The target is a C-type lectin domain-containing protein from Drosophila.

Target sequence: MCKHFLLLLLLGALSLKATPIDAAAIRRPSLVNATPIGQKIYYIEESLRVNWFHASNLCRQLNGFLVNLESEKELVELSARLHPAKSYWLSLYELATPGVYASQATGKDAQFLRWSAGQPDNIGGVEHCVELWRPGSWFQMNDASCETPLHFICELGAESD

Starting minibinder sequence: MKTLEEMSDEEIAALNERIEQMRAQGVAMAEAQAGLENPQWVYNPDGGVSDDEKRYHADKAGR

The two are predicted to dock like this:
């Protein structure tokens, strides 16, 4: 019975006890080296320092752009994920029209600015790009030479076309 | 831009691959920018703060 009934029971048990694989055990992939905050996804680069032009191009390789800060709330929330002793390139520049800051992300004039005290000062007539840095208790904007190697922050998203 | 919740599994995987490819290119750019003798000036894989970063930040704070 065990051998003969086991053969029938094994075939019957396999047929009767065959359960589907639990699809809920399959997980969606997680982001690697990217940070979702609110409705945006950021890539925060803290190992590499490059000039503003390289940073801009690297973000475009992710189908994104240098971070385009839109509000005080966004600045505060993003700042909580940053290293206080590092400086980060933003999307803002004044290379197209001196004195007019534009966003490389939008192609429009800046809609949100948060300067450090006494900034922008355009030291030496060469500071045309904008960094985020923490001179005291919170991160603020400062103009800097576009050639300076700094860390950077990209805004990311999936290509939708 | 899409939010994370709006992205498909394929879009998440593709973004992760783009990030890895971009990081490799960024390392090459940083090494070329710093020269072979001093790559730690512009690239630190541990994410630490170099003496040059400290000087830059302190100099800016003096403004």
């Amino acid at each position: 019975m065990c051998k003969h009934f086991l053969l029938l029971l094994l075939l019957g048990a396999l047929s009767l006890k065959a359960t589907p694989i639990d699809a809920a055990a399959i997980r969606r992939p997680s982001l690697v080296n990217a940070t979702p905050i609110g409705q945006k996804i950021y890539y925060i680069e803290e190992s590499l320092r490059v000039n503003w032009f390289h940073a801009s191009n690297l973000c475009r390789q992710l189908n994104g752009f240098l971070v385009n800060l839109e509000s005080e709330k966004e600045l505060v929330e993003l700042s909580a994920r940053l290293h206080p002793a590092k400086s980060y390139w933003l999307s803002l520049y004044e290379l197209a029209t001196p004195g007019v800051y534009a966003s490389q992300a939008t192609g429009k004039d800046a809609q949100f600015l948060r300067w450090s005290a006494g900034q922008p000062d355009n030291i030496g007539g060469v500071e045309h790009c904008v960094e985020l840095w923490r001179p005291g208790s919170w991160f603020q904007m400062n103009d800097a030479s576009c050639e300076t190697p700094l860390h950077f922050i990209c805004e990311l998203g999936a290509e939708s076309d | 831009m899409k939010t994370l919740e709006e992205m498909s599994d394929e879009e998440i995987a593709a973004l992760n691959e783009r990030i890895e490819q971009m990081r490799a290119q960024g390392v090459a750019m940083a090494e070329a920018q710093a020269g072979l003798e001093n790559p730690q000036w512009v690239y630190n894989p541990d994410g630490g703060v170099s003496d040059d970063e400290k000087r830059y930040h302190a100099d800016k704070a003096g403004r």

All structures and outcomes here are computed predictions, not measurements.

Step 1 puts valine in place of the binder's Ile12 and glutamate in place of Asn16, and ranks worse than the starting design, which remains the baseline. In the first helix, Ile12 rests against target Arg28 and Pro29, while Asn16 hydrogen-bonds to the backbone of target Ser30 and Val32. Neither replacement keeps that hold. Valine is shorter and glutamate lacks the amide's hydrogen-bond donor, so either mutation could be responsible.

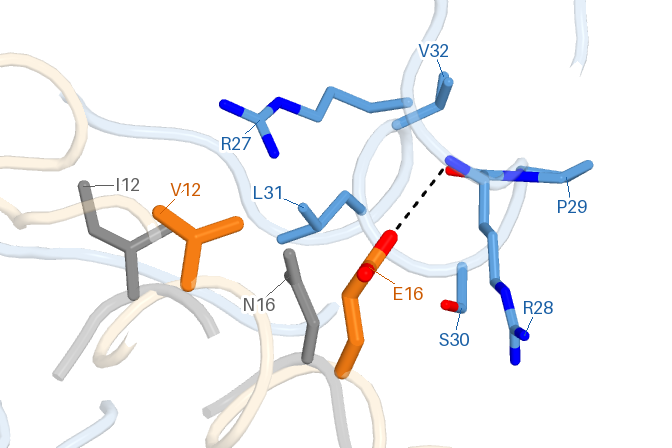
Glutamate in place of Asn16 and valine in place of Ile12 near target Arg27 to Val32, with old side chains gray, new ones orange and target residues blue. Throughout, dashed lines are the polar contacts of just the one model drawn; the description keeps to bonds found in a majority of the models.

Step 2, with glutamine in place of Asn44 and tyrosine in place of Ala61, is predicted to weaken binding. Gln44, just past the binder's strand, keeps the backbone hydrogen bonds to target Ser47, and Tyr61, in the second helix, reaches target Pro135. The contacts do not explain the decline.

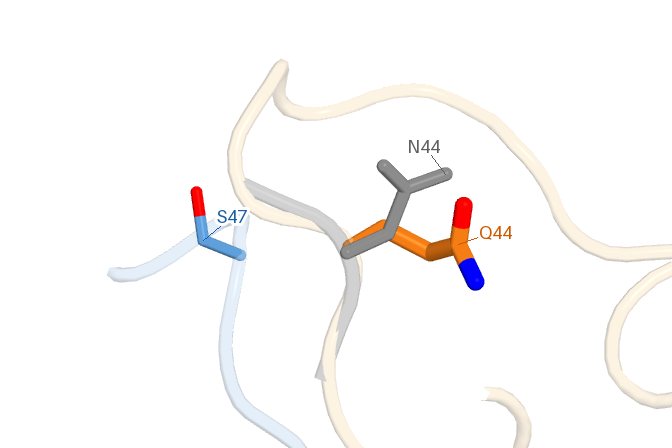
Glutamine in place of Asn44, beside target Ser47.

Step 3 has tyrosine in place of Arg23 and glutamate in place of Gly48, and ranks worse. Position 23, in the first helix, leaves the target's Tyr43 for its Pro29 and Glu45. In the loop after the binder's strand, Glu48 loses glycine's backbone hydrogen bond to target Lys86 and forms no salt bridge in return, despite the opposite charges. Either loss may matter.

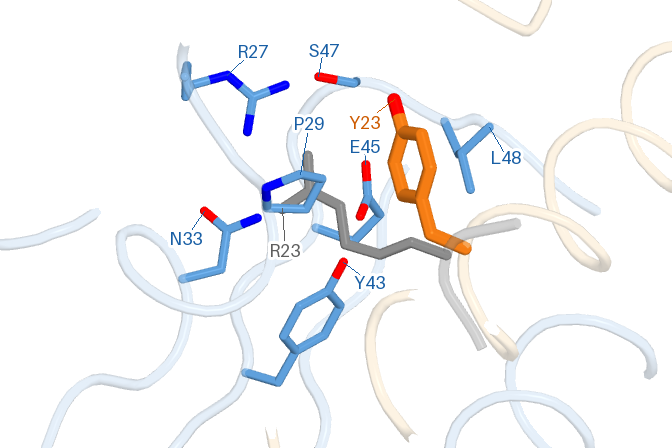
Tyrosine in place of Arg23, with target Pro29, Tyr43 and Glu45.

With aspartate in place of Met7 and valine in place of Ala61, step 4 is less likely to bind, by the model. Val61 settles against target Trp133 and Pro135, where alanine only grazes the tryptophan. In the binder's N-terminal loop, however, Asp7 loses the backbone hydrogen bond to target Arg28, and binder Thr3 leaves target Gln39. Loosening this end plausibly outweighs the added packing.

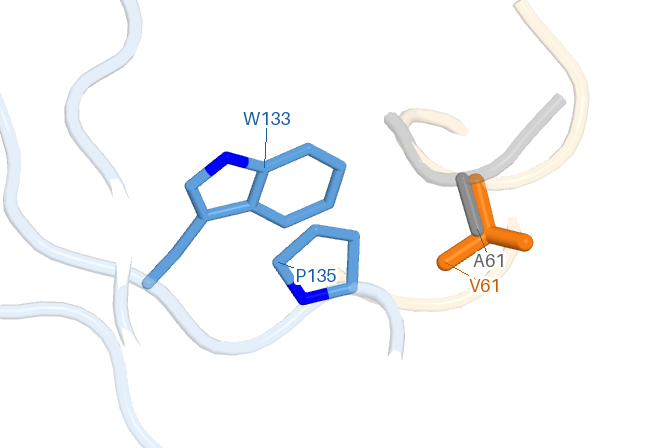
Valine in place of Ala61, with target Trp133 and Pro135.

Step 5 puts alanine in place of Pro45 and methionine in place of Ala61, and ranks about the same, so neither is kept. Loop position 45 only brushes target Ser47 with either residue. Met61 lies against target Trp133 and Pro135 as valine does, which suggests that covering this patch is worth little.

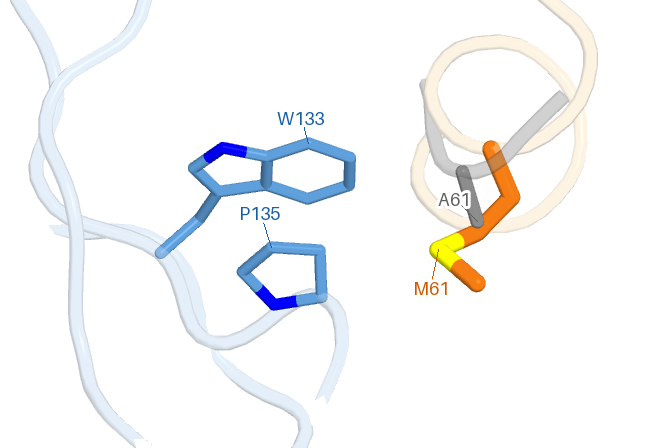
Methionine in place of Ala61, with target Trp133 and Pro135.

In step 6, serine in place of Leu15 and phenylalanine in place of the binder's Tyr43 are predicted to weaken binding. Leu15, in the first helix, fits against target Leu31 and Leu156, and the small, polar serine gives up nearly all of that contact. Phe43, on the strand, still lies against target Ser47 and Leu48. The lost leucine is the more visible cause, though binder Lys60 also loses its bonds to target Glu127 and Asp143, and a role for the tyrosine hydroxyl cannot be excluded.

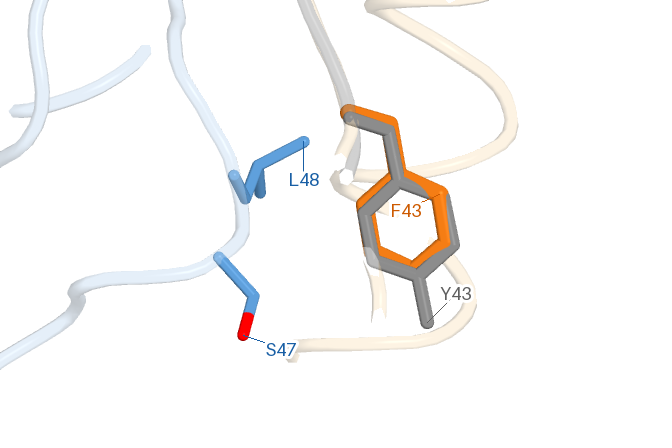
Phenylalanine in place of binder Tyr43, with target Ser47 and Leu48.

Step 7, threonine in place of Gln25 and arginine in place of Lys60, leaves the ranking essentially unchanged, and the baseline stays. Thr25, in the first helix, trades a hydrogen bond to target Gln61 for packing against that residue and target Leu58. Arg60, in the second helix, keeps the salt bridges to target Glu127 and Glu131 but drops the contacts with target Asn142 and Asp143. Positive charge appears to be the main requirement there.

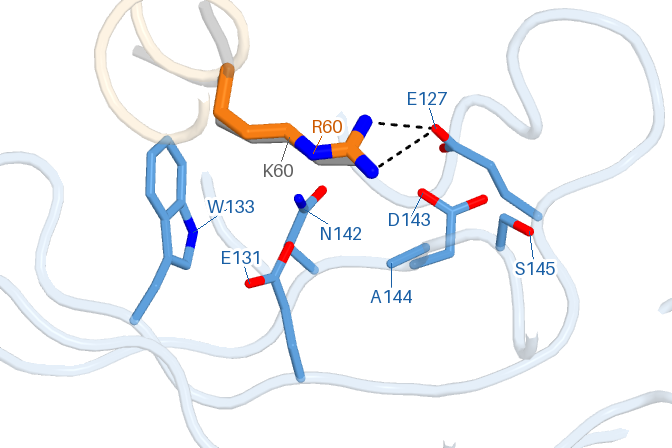
Arginine in place of Lys60, with target Glu127, Glu131, Trp133, Asn142 and Asp143.

Step 8 brings histidine in place of Glu11 and aspartate in place of Glu53, and ranks worse. Position 11 hardly meets the target either way. Asp53, in the second helix, keeps the links to target Lys86 and His151 and adds a salt bridge to target Arg49. Meanwhile binder Trp41 loses its backbone hydrogen bond to that arginine, and binder Val42 leaves target Pro149. The shorter acid may engage the arginine at the strand's expense.

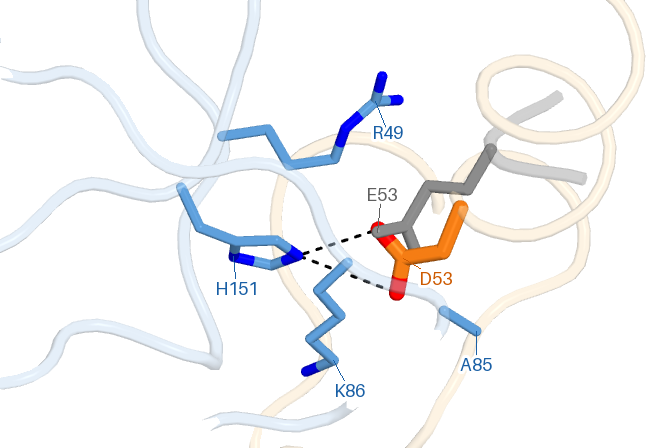
Aspartate in place of Glu53, with target Arg49, Lys86 and His151.

Leucine in place of the binder's Tyr43 and tyrosine in place of Glu53 make step 9 less likely to bind, by the model. Leu43 loses the ring's contact with target Ser47 and Leu48. Tyr53 spreads over target Arg49, Lys86, Ser87 and His151 but has no charge for the salt bridge to the lysine. Binder Trp41 and Val42 also lose their backbone hydrogen bonds to target Arg49, so either mutation may be unseating the strand.

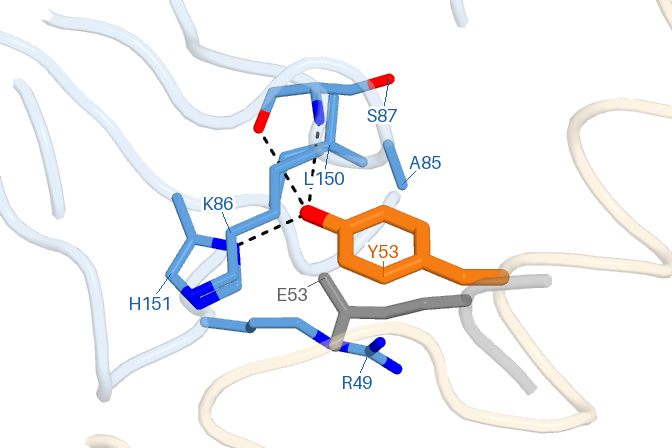
Tyrosine in place of Glu53, with target Arg49, Lys86, Ser87 and His151.

Step 10 uses methionine in place of Glu5 and glutamine in place of the binder's Tyr43, and ranks worse. Loop position 5 only skims target Arg28 before and after. Gln43 gives up the packing on target Ser47 and Leu48, and binder Glu53 loses its salt bridge to target Lys86. A flexible polar side chain is probably a poor substitute for a broad ring over the target's leucine.

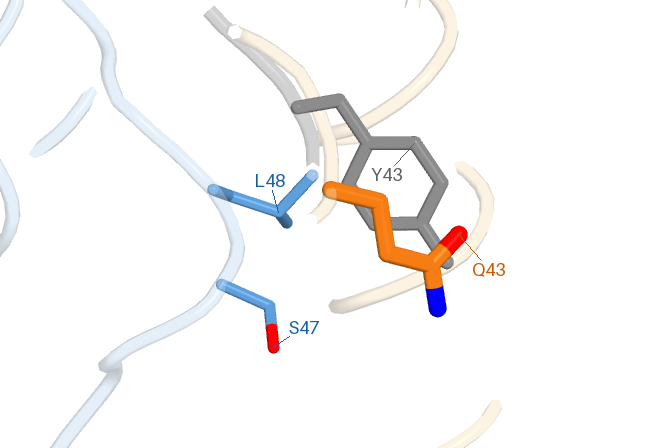
Glutamine in place of binder Tyr43, with target Ser47 and Leu48.

Step 11, with glutamate in place of Ile12 and arginine in place of the binder's Tyr43, ranks far worse. Glu12 shifts from target Arg28 and Pro29 to target Val32, and binder Met7 and Asp9 lose contacts with that arginine. Arg43 retains only a glancing touch on target Ser47. Replacing packing residues with charged ones in separate parts of the interface may account for the size of the drop.

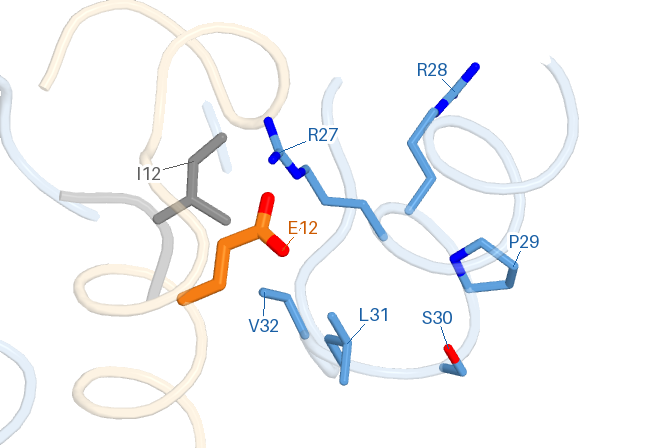
Glutamate in place of Ile12, with target Arg28, Pro29 and Val32.

Step 12 pairs glutamate in place of Ile12 with alanine in place of Arg63, and is predicted to weaken binding. Glu12 finds no lasting partner, and binder Asp9 loses its salt bridge to target Arg28, which suggests that position 12 needs nonpolar bulk even beside a positive charge. At the binder's C-terminus, alanine forfeits the salt bridges to target Asp121 and Glu127 and the packing on target Ile123. The effects cannot be separated.

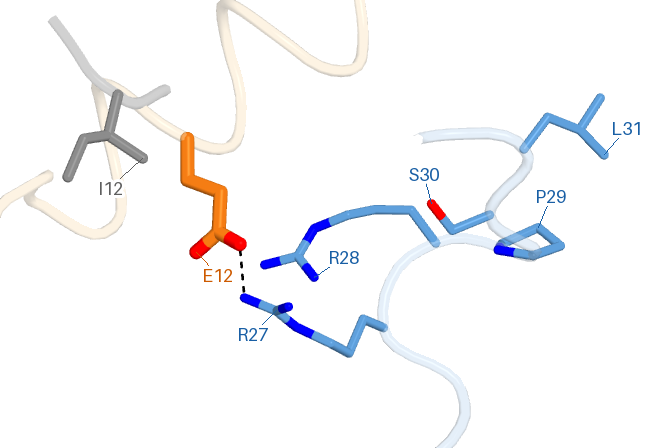
Glutamate in place of Ile12, with target Arg27 to Leu31.

Glutamine in place of Asp9 and tyrosine in place of Gly48 rank worse in step 13. Early in the first helix, the neutral Gln9 still touches target Pro29 but loses the salt bridge to target Arg28, and binder Met7 lets go of the same arginine. Tyr48 preserves the backbone hydrogen bond to target Lys86. The missing charge is the clearer explanation, although the loop may also prefer glycine's flexibility.

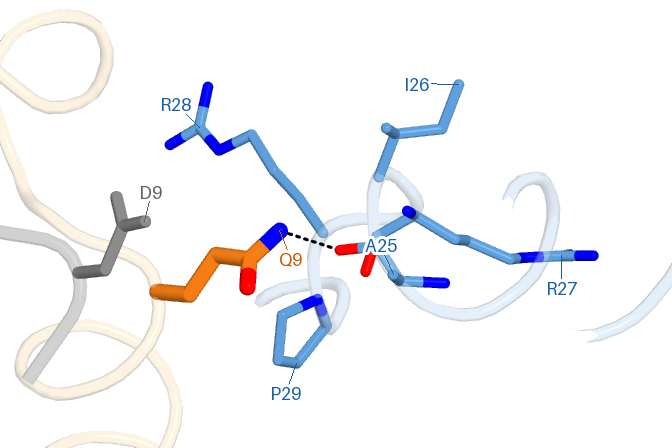
Glutamine in place of Asp9, with target Arg28 and Pro29.

Step 14 puts methionine in place of Leu4 and leucine in place of Asp52, and the model finds it less likely to bind. In the N-terminal loop, Leu4 sits on target Leu31 and Pro36; methionine keeps the proline but exchanges the leucine for target Ala34 and Ile41. Binder Met7 and Asp9 lose contacts with target Arg28, perhaps because the loop shifts. In the second helix, Leu52 removes a charge that lies at the fringe of target Arg49, which may also contribute.

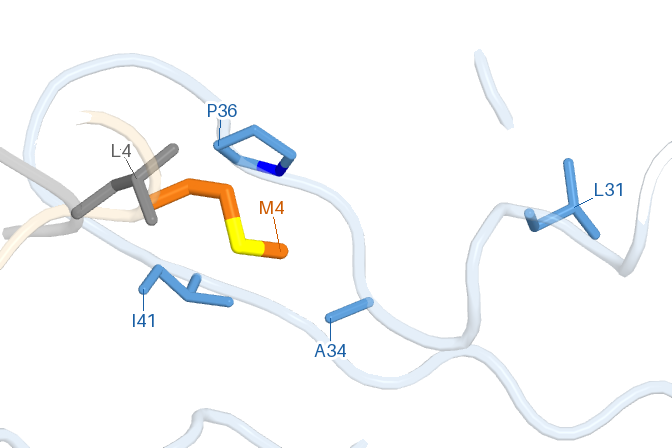
Methionine in place of Leu4, with target Leu31, Ala34, Pro36 and Ile41.

Step 15 puts phenylalanine in place of Leu4 and arginine in place of Glu31, and ranks far better, so both enter the baseline. Phe4 keeps target Leu31 and Pro36, adds target Ile41, and makes a backbone hydrogen bond to target Arg28. Its ring seems to span a hydrophobic patch that leucine and methionine each cover only partly. Elsewhere, binder Trp41 loses its backbone bond to target Arg49 and packs against target Val50, His54 and Leu58, while binder Met29 leaves that surface. Position 31, in the first helix, has no stable target contact with either residue, so Phe4 is the likelier source of the gain, but Arg31 could act indirectly.

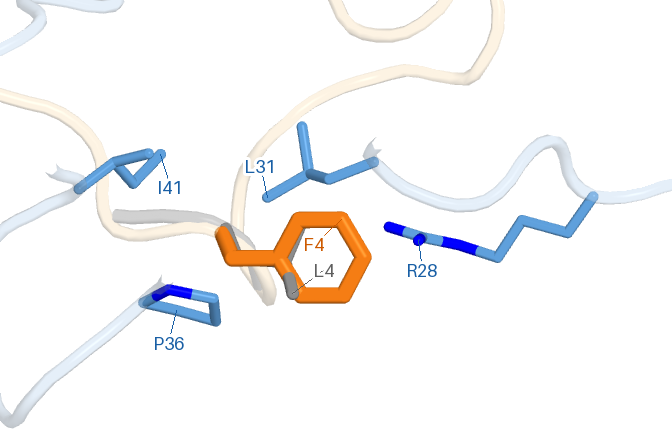
Phenylalanine in place of Leu4, with target Arg28, Leu31, Pro36 and Ile41.

Step 16, tyrosine in place of Phe4 and serine in place of Asp59, ranks about level with the new baseline and is not carried forward. Tyr4 covers the same patch and adds a hydrogen bond to the backbone of target Pro29, while position 59, in the second helix, stays off the target. The ring appears to be what counts, with no evident benefit from the extra bond.

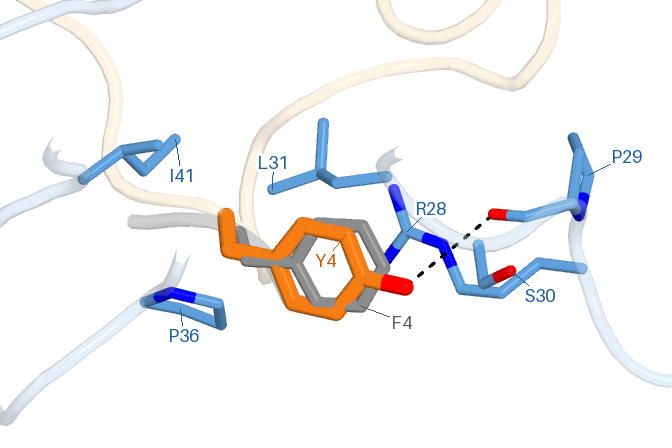
Tyrosine in place of Phe4, with target Pro29, Leu31, Pro36 and Ile41.

In step 17, asparagine in place of Gly47 and phenylalanine in place of Tyr56 are predicted to weaken binding. Phe56, in the second helix, retains the packing on target Glu131, Thr148 and Leu150 but has no hydroxyl to bond with the glutamate, and binder Lys60 loses its salt bridge there too. In the loop, Asn47 gains a hydrogen bond to target Ser47 as binder Gly48 loses its bond to target Lys86. The disrupted network around the glutamate is a plausible cause, though the loop mutation may share the blame.

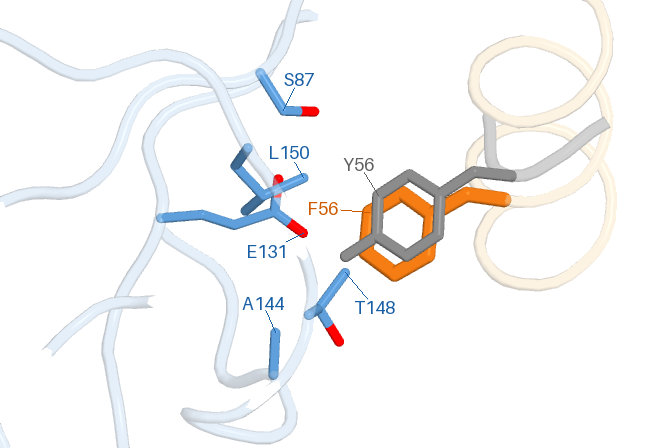
Phenylalanine in place of Tyr56, with target Glu131, Thr148 and Leu150.

With alanine in place of Gly26 and tyrosine in place of Trp41, step 18 ranks better and becomes the baseline. Gly26 scarcely reaches target Leu48, whereas alanine's methyl group meets both that leucine and target Leu58; alanine also generally stabilizes a helix relative to glycine. On the strand, the smaller Tyr41 keeps target Val50 and His54 but gives up those same leucines and a hydrogen bond to the histidine. Binder Val27 and Gln40 gain packing on target Leu48 and His54, respectively. The mutations may be complementary, and neither can be credited alone.

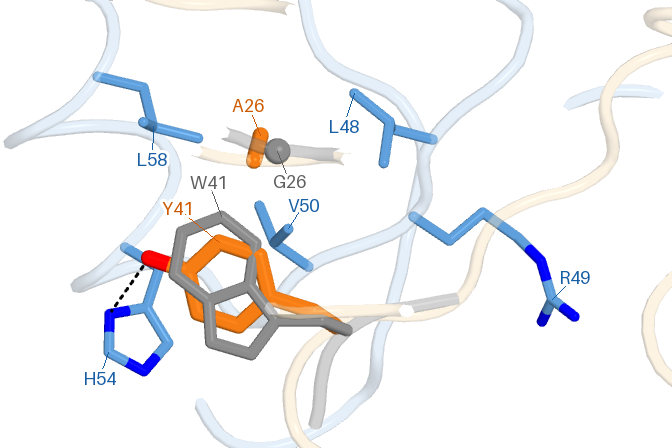
Tyrosine in place of Trp41 and alanine in place of Gly26, with target Leu48, Val50, His54 and Leu58.

Step 19 has phenylalanine in place of Ala30 and tyrosine in place of Val42, and ranks far worse. Phe30, in the first helix, loses even alanine's faint touch on target Leu48, while Tyr42 keeps valine's backbone pairing with target Arg49 and its packing on target Pro149. Binder Val27 comes off target Leu48, and binder Gln40 off target His54. The added bulk may disturb how the helix and strand sit together.

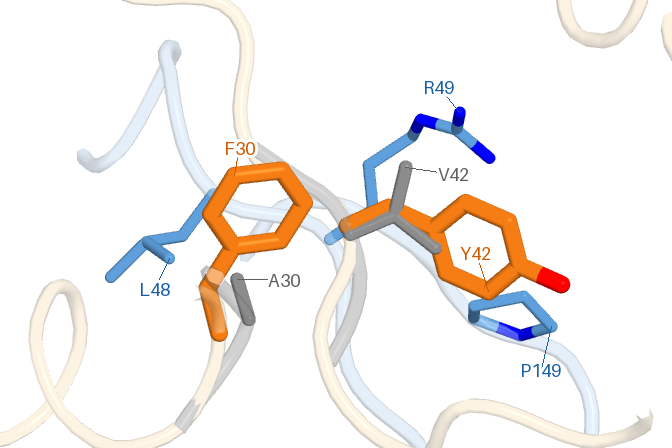
Tyrosine in place of Val42 and phenylalanine in place of Ala30, with target Leu48, Arg49 and Pro149.

The best design overall comes from step 18 and carries Phe4, Ala26, Arg31 and Tyr41. It ranks far better than the start, and its interface is predicted with confidence.

Final sequence: MKTFEEMSDEEIAALNERIEQMRAQAVAMARAQAGLENPQYVYNPDGGVSDDEKRYHADKAGR

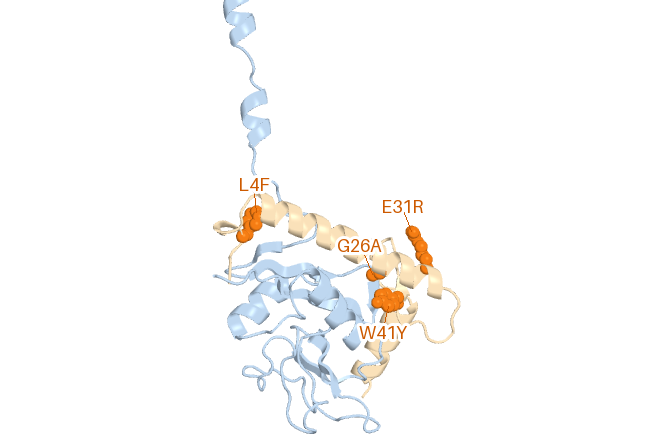
The whole final complex, with the target pale blue, the binder pale orange and side chains that differ from the start as orange spheres.

At the binder's N-terminal end, the predictions favor an aromatic ring at position 4 over target Leu31, Pro36 and Ile41. They also favor an acid at 9 and isoleucine at 12 against target Arg28 and Pro29, and asparagine at 16 for the nearby target backbone. Nonpolar Leu15, Ile19, Met22 and the small Ala26 line the first helix's contact with the target's leucines, although positions 19 and 22 are untested.

On the strand, the predictions favor tyrosine at 41 against target Val50 and His54, valine at 42 with its backbone paired to target Arg49, and tyrosine at 43 over target Ser47 and Leu48. Toward the C-terminus the preference turns polar: glutamate at 53 near target Arg49 and His151, a tyrosine hydroxyl at 56 for target Glu131, and positive charges at 60 and 63 for the target's acidic Asp121, Glu127 and Glu131.

The predictions argue against polar replacements at binder positions 12 and 15, loss of the ring at 43, large rings at 30 and 42 together, and replacing the loop glycines at 47 and 48. Extra bulk at 61 shows no benefit. Because every step pairs mutations, each of these single-position preferences remains an inference.